Reading a nanobody interface on a PEGA domain-containing protein

A tyrosine projects from a helical stretch of our target, a PEGA domain-containing protein, offering a ring to pack against and a hydroxyl for hydrogen bonding. Our binder is a nanobody.

The target sequence is: MKILLALLISFTLTACVQTPTRNTEVVDDRPGIAFELPSVASEYYKLRIDGVSYGYVGQYQAGENLLKIIDGTHQVELLSDGEVVYHEEIYLGAGVNRILKVGPHD

The starting nanobody is: QVQLVESGGGLVQAGGSLRLSCAASGFTGSIATAAWFRRAPGKEREFVAAIRISDGSAFYTDSVKGRFTISRDHAKNTVSLQMNSLRPEDTAVYYCATRVPGDPEMYWGQGTRVTVSA

Predicted structure:
């Protein structure tokens, strides 16, 4: 009985002390979008999702930053000088990352 | 302290040439790409040209192809835009922009004015 209680207290104290609470990195598990871009110019297309501007798409290239967004269906558009040059409707499930492949603009 | 400084703007007659320069300083990461944009009076800022610093591969908007040449000086961390056969519709404030891989910000210069008279 006292050995079992001491072991339980020992485990709980160790777990609390060794819990990585000092590692305060926040995990964002929302789905993410990244892009494969065909040219240096395409990095400077404007990104619009569901009518909302997200700046220039180059920052969200595969291997750079993921765009974290609410799960669900989204309309993704890229614009060159105000003209839509890429459009895709996508579905994103929780915890799923998607890389969108952008083709050359005609 | 990150800075982009454009230079080389001015007044020129149609058919003339100008060379713009963009000097970058204070970046802690490598610049991967650079671009020139322009804003004509009463218009939104528009893309002109871009270059990948590592290999010099370049892309141009259709209206400037064959007239403008973007280039880089890898050692001096500068990007230039040689503008030939200038037209009055090229009149604008020209802005240098850069991207650093892994950095979500796009960096902009203050602009240099180019005026092309008929």
């Amino acid at each position: 009985m006292k050995i079992l209680l001491a072991l339980l207290i020992s485990f709980t104290l160790t777990a609390c002390v060794q819990t990585p609470t000092r590692n305060t990195e926040v995990v964002d598990d929302r789905p993410g979008i990244a892009f494969e871009l065909p040219s240096v110019a395409s990095e400077y297309y404007k990104l619009r999702i569901d009518g909302v501007s997200y700046g220039y798409v180059g920052q969200y290239q595969a291997g750079e930053n993921l765009l974290k967004i609410i799960d669900g269906t989204h309309q993704v558009e890229l614009l060159s000088d105000g003209e839509v040059v890429y459009h895709e409707e996508i579905y994103l499930g929780a915890g799923v990352n998607r890389i969108l492949k952008v083709g050359p603009h005609d | 302290q990150v800075q982009l400084v454009e230079s080389g703007g001015g007044l020129v007659q149609a058919g003339g040439s100008l060379r713009l320069s963009c000097a970058a300083s204070g970046f802690t990461g490598s610049i991967a790409t650079a671009a020139w944009f322009r804003r004509a009076p009463g218009k939104e800022r528009e893309f002109v040209a871009a270059i990948r610093i590592s290999d010099g591969s370049a892309f141009y908007t259709d209206s400037v192809k064959g007239r403008f040449t973007i280039s880089r000086d890898h050692a001096k961390n500068t990007v230039s835009l040689q503008m030939n056969s200038l037209r009055p519709e090229d009149t604008a404030v020209y802005y240098c922009a850069t991207r650093v891989p892994g950095d979500p910000e796009m960096y902009w210069g203050q602009g240099t004015r180019v005026t092309v008279s008929a």

All structures and binding outcomes here are computed, not measured. Numbering is sequential along each chain and follows no antibody scheme.

That tyrosine is target Y44, initially surrounded by binder T33, A35, F37, A50 and M106. Nearby, binder R99 forms salt bridges with target E43 and E64. Each step makes one or more swaps in the binder and is compared with the baseline, the best design so far.

We begin with A50Y in CDR2, where alanine rests against target V40 and Y44. Carrying A50Y, the binder is predicted to bind far worse than the baseline. No reliable pose emerges, probably because a tyrosine ring cannot fit where a methyl group sat.

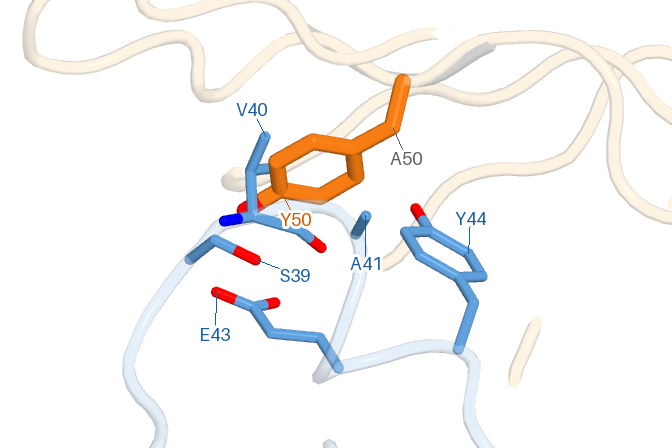
Binder A50Y is overlaid on the baseline's pose near target V40 and Y44, with the old side chain gray, the new one orange and target residues blue. In every panel, a dashed line is a polar contact in that particular model; some don't hold up in repeat predictions, and the text doesn't count them.

Next is T33S in CDR1, where threonine touches target V40 and Y44 and hydrogen bonds to Y44. Under T33S, predicted affinity goes up, and this becomes the baseline. Serine hydrogen bonds to both E43 and Y44 and adds a backbone hydrogen bond with Y44. Shedding the methyl group may let the hydroxyl and backbone settle into better positions.

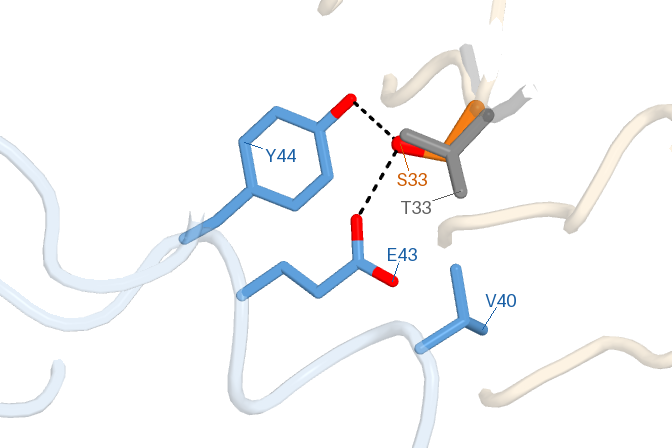
Binder T33S is shown with target V40, E43 and Y44.

R52Y replaces a CDR2 arginine that lies against target V40. Following this swap, modelled affinity decreases. Tyrosine touches S39 and V40 and hydrogen bonds to E43, so the contacts do not explain the loss. Removing a positive charge near an acidic surface may contribute.

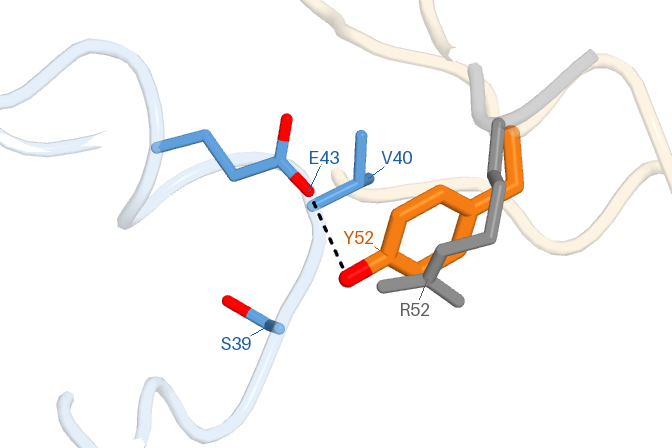
Binder R52Y is shown with target S39, V40 and E43.

Now consider S33M+R52S+S57R+F59I. Binder S33 bonds to target E43 and Y44, R52 meets V40, S57 grazes V40, and F59 covers S39 and A41. With these swaps, the binder is expected to bind far worse than the baseline. It cannot be placed with confidence. Several contacts are disturbed together, so no single swap takes the blame.

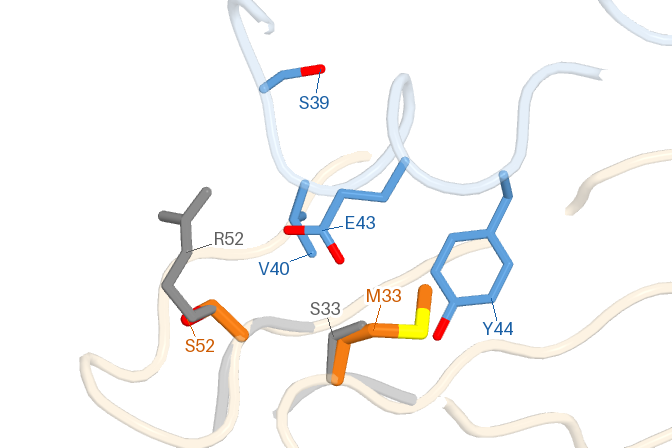
Binder S33M+R52S is overlaid on the baseline's pose near target V40, E43 and Y44.

P104K changes a CDR3 proline that just brushes target Q59. Under P104K, computed affinity holds steady, and the baseline stays. Lysine lies against Q59 and gains a backbone hydrogen bond to it, a gain perhaps offset by losing proline's rigidity.

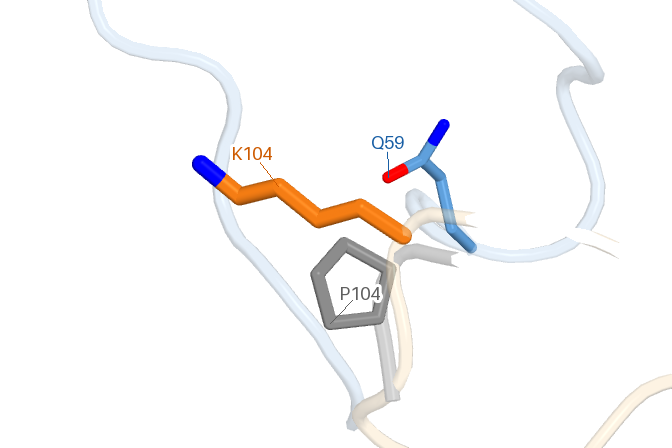
Binder P104K is shown with target Q59.

In S30N+S57A+A58T+P104L, binder S30 has no lasting contact, S57 and A58 skim target V40, and P104 skims Q59. Predicted affinity is maintained, and the swaps are not kept. Leucine makes the same Q59 contacts as lysine did, while the other positions gain nothing. These sites appear peripheral and fairly tolerant.

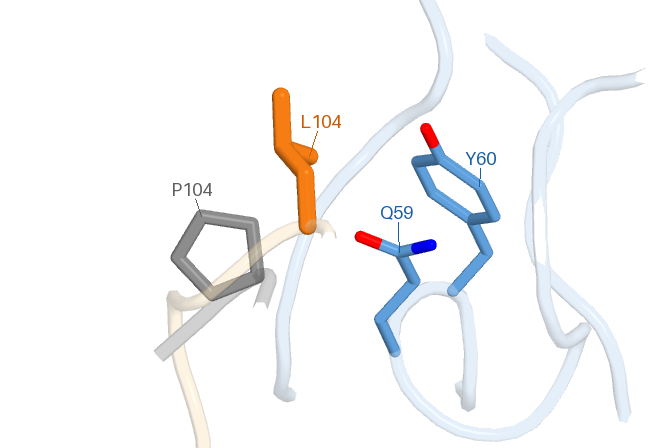
Binder P104L is shown with target Q59 and Y60.

The next step is S33T+A34M+A58T+E105K. Binder S33 bonds to target E43 and Y44, A34 grazes Y44, A58 grazes V40, and E105 has no steady partner. Carrying this set, the binder is predicted to bind far worse, and no dependable pose results. Undoing the serine swap and enlarging its neighbor could crowd Y44, though this step cannot separate the causes.

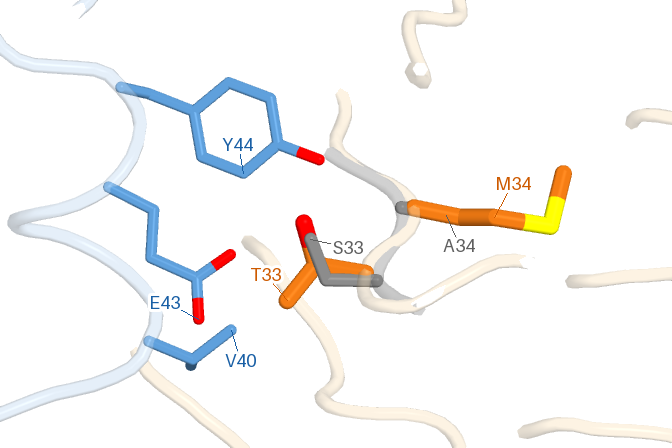
Binder S33T+A34M is overlaid on the baseline's pose near target V40, E43 and Y44.

F59L alters the CDR2 phenylalanine that covers target S39 and A41. Under F59L, modelled affinity goes down sharply, and the binder's placement becomes uncertain. Leucine is also hydrophobic, so the ring's reach and flat face are probably what suit these small target residues.

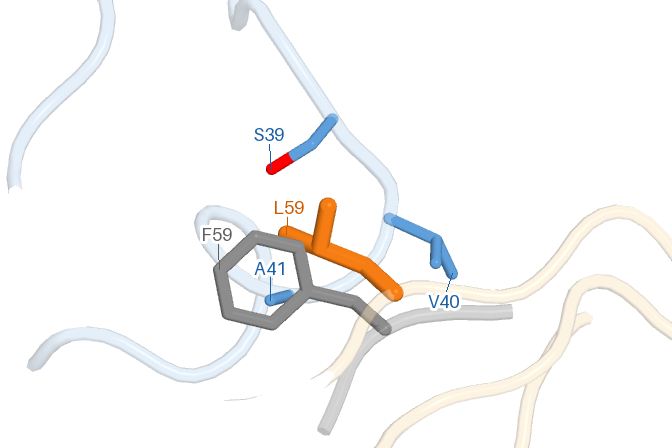
Binder F59L is shown with target S39, V40 and A41.

S33G removes the side chain that hydrogen bonds to target E43 and Y44. Following S33G, computed affinity decreases greatly, with no trustworthy pose. Smallness alone therefore seems insufficient. The hydroxyl likely matters, and glycine may also loosen the backbone.

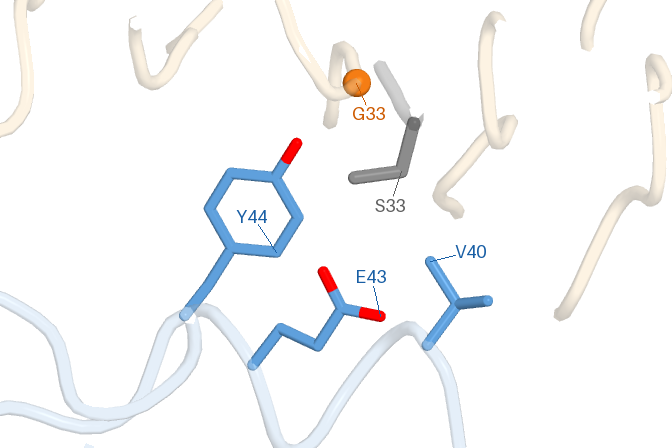
Binder S33G is shown with target V40, E43 and Y44.

R99T replaces the CDR3 arginine that pairs with target E43 and E64, lies along E43, Y44 and G58, and hydrogen bonds to the G58 backbone. Carrying R99T, the binder is expected to bind worse than the baseline. Threonine retains only the Y44 contact, presumably because a short, neutral side chain can neither reach nor balance the glutamates.

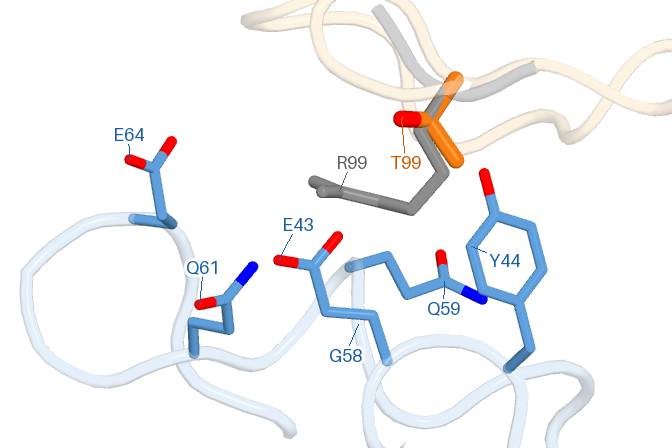
Binder R99T is shown with target E43, Y44, G58 and E64.

Now take S30N+S33P+A34V+G102F. Binder S30 has no steady partner, S33 bonds to target E43 and Y44, A34 brushes Y44, and G102 brushes E64 and N65. Under these swaps, predicted affinity falls steeply, and the pose is unresolved. Proline lacks both serine's hydroxyl and its backbone NH, making it a plausible but unproven cause.

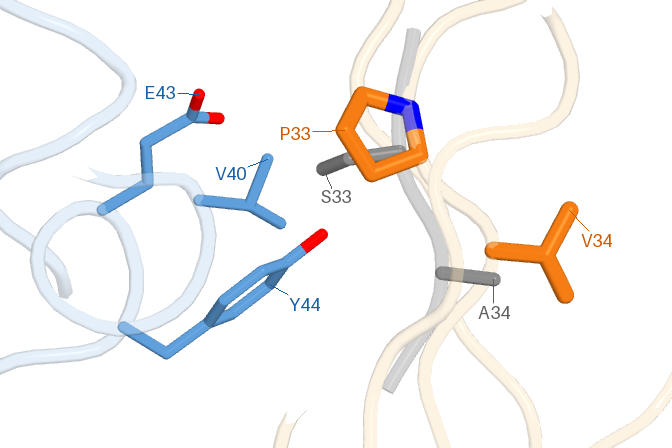
Binder S33P+A34V is shown with target V40, E43 and Y44.

G102Y changes only that CDR3 glycine at the edge of target E64 and N65. Following G102Y, modelled affinity increases, giving a new baseline. Tyrosine rests on E64, hydrogen bonds to the backbone of target G63, and makes backbone hydrogen bonds with E64 and N65. It probably adds surface while steadying a flexible loop.

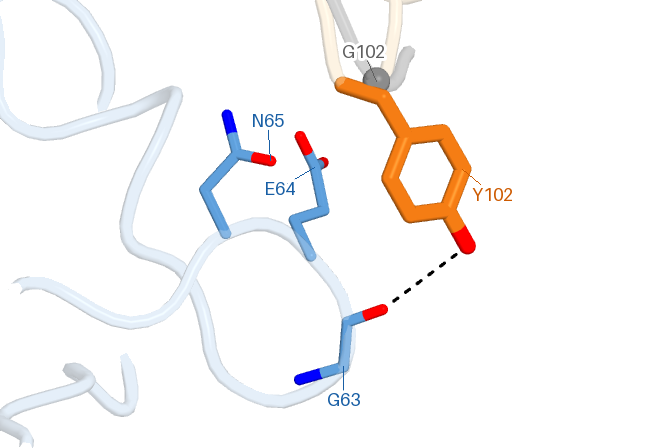
Binder G102Y is shown with target G63, E64 and N65.

Next comes S33M+A34V+F59I+Y102N. Binder S33 engages target E43 and Y44, A34 now has a backbone hydrogen bond with Y44, F59 covers S39 and A41, and Y102 holds the loop from G63 to N65. With this set, the binder is predicted to bind far worse than the baseline. No convincing complex forms. Earlier single swaps suggest that positions 33, 59 and 102 could each contribute.

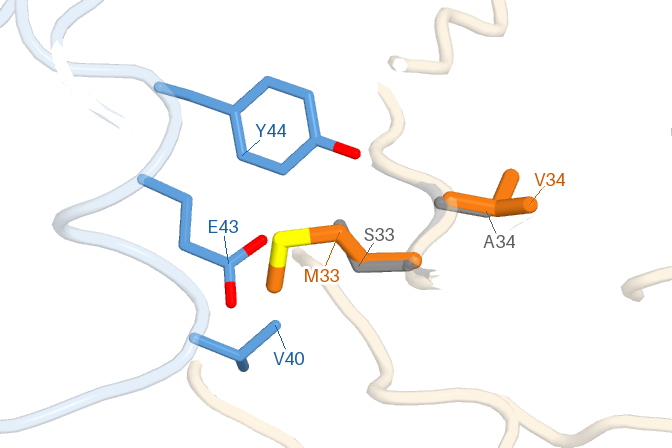
Binder S33M+A34V is overlaid on the baseline's pose near target V40, E43 and Y44.

P101N replaces a CDR3 proline in faint contact with target E64. Under P101N, computed affinity goes down. Asparagine finds no steady partner, and neighboring Y102 loses its hydrogen bonds to target G63, E64 and N65. In this version of the loop, proline seems to help position Y102.

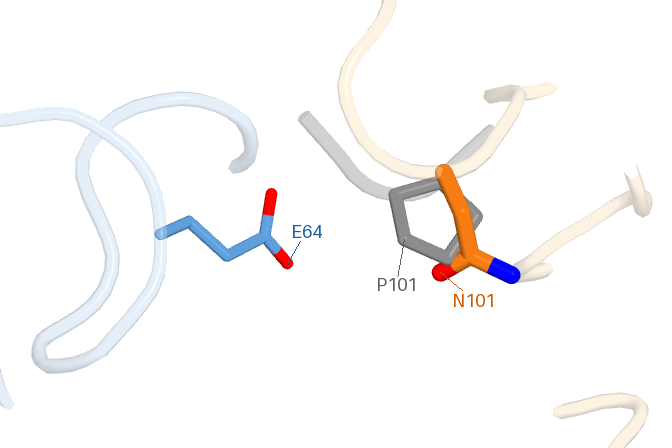
Binder P101N is shown with target E64.

S33T restores the starting residue where serine now bonds to target E43 and Y44 and also presses against Y44. Following S33T, predicted affinity decreases greatly. Threonine touches V40 and Y44 and keeps a hydrogen bond to Y44, but the E43 bond and the backbone bond disappear. Binder Y102 also loses its bonds to target G63 and N65, and new contacts from binder F37, F47 and P104 do not compensate. One methyl group may shift how the whole binder sits.

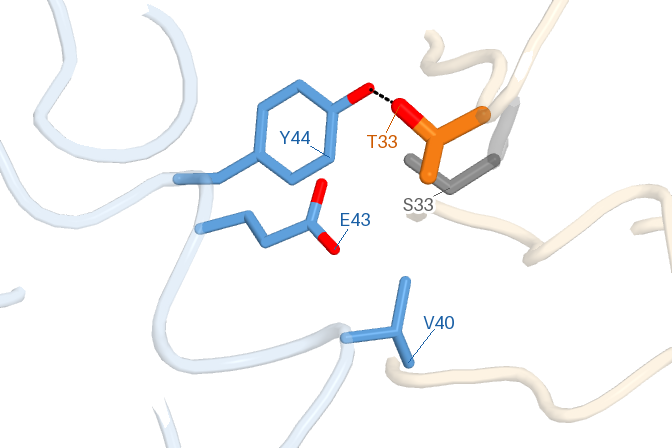
Binder S33T is shown with target V40, E43 and Y44.

In S30N+P101N+P104K+M106T, binder S30 has no lasting contact, P101 grazes target E64, P104 grazes Q59, and M106 lies against Y44 and Y56. Carrying these swaps, the binder is expected to bind better, and it becomes the baseline. N30 remains unengaged, N101 hydrogen bonds to E64, K104 rests on Q59 with a backbone hydrogen bond, and T106 keeps methionine's partners. Elsewhere, binder R99 gains a backbone hydrogen bond with target Y44, while A50 loses touch with Y44 and Y102 loses its bond to G63.

Recall that, in the predictions, P101N alone hurts and P104K alone is neutral. Together the swaps may reshape CDR3 so that N101 reaches E64, but none can be given the credit individually.

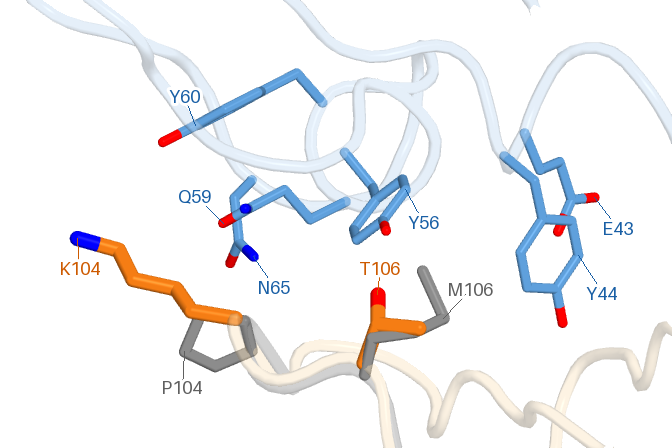
Binder P104K+M106T is shown with target Y44, Y56 and Q59.

A35Y changes a CDR1 alanine that sits against target Y44. Under A35Y, modelled affinity goes down sharply, and the swap is dropped. No reliable pose remains. As at position 50, a large ring probably takes space the target needs.

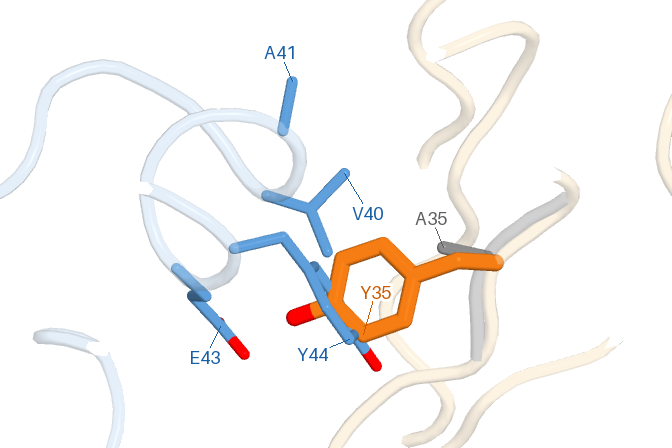
Binder A35Y is overlaid on the baseline's pose near target V40, A41 and Y44.

The best design overall carries S30N+T33S+P101N+G102Y+P104K+M106T. It is predicted to bind far better than the starting nanobody, with moderate confidence in its modelled interface.

Its sequence is: QVQLVESGGGLVQAGGSLRLSCAASGFTGNIASAAWFRRAPGKEREFVAAIRISDGSAFYTDSVKGRFTISRDHAKNTVSLQMNSLRPEDTAVYYCATRVNYDKETYWGQGTRVTVSA

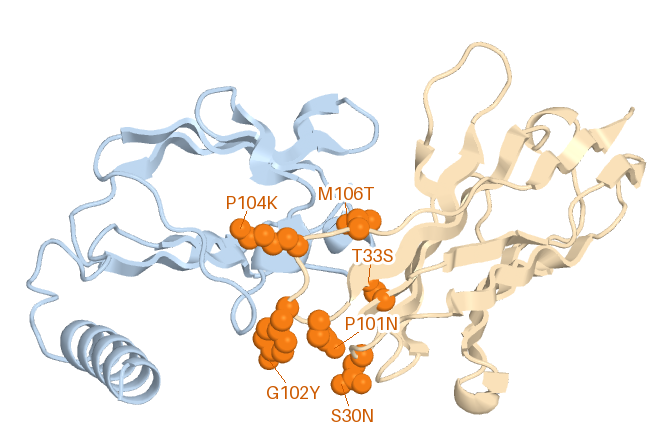
The final complex shows the target in pale blue and the binder in pale orange, with side chains that differ from the start as orange spheres.

What does this target want from a binder? The predictions favor a close fit around target Y44 and V40, with serine at binder position 33 for hydrogen bonding and small side chains at 35 and 50. They favor an aromatic ring at 59 over target S39 and A41, arginine at 52 beside V40, and arginine at 99 to pair with E43 and E64. Tyrosine at 102 suits the target loop around E64, while N101, K104 and T106 are favored only as part of a combination that also includes N30. Binder framework residues F37, F47 and W108 contact target Y44, A41 and Y56 respectively, though no step tests them.

The same predictions argue against bulky rings at 35 or 50, threonine or glycine at 33, leucine at 59, and giving up either interface arginine. They also discourage swapping P101 for asparagine on its own, since its effect appears to depend on the rest of the loop.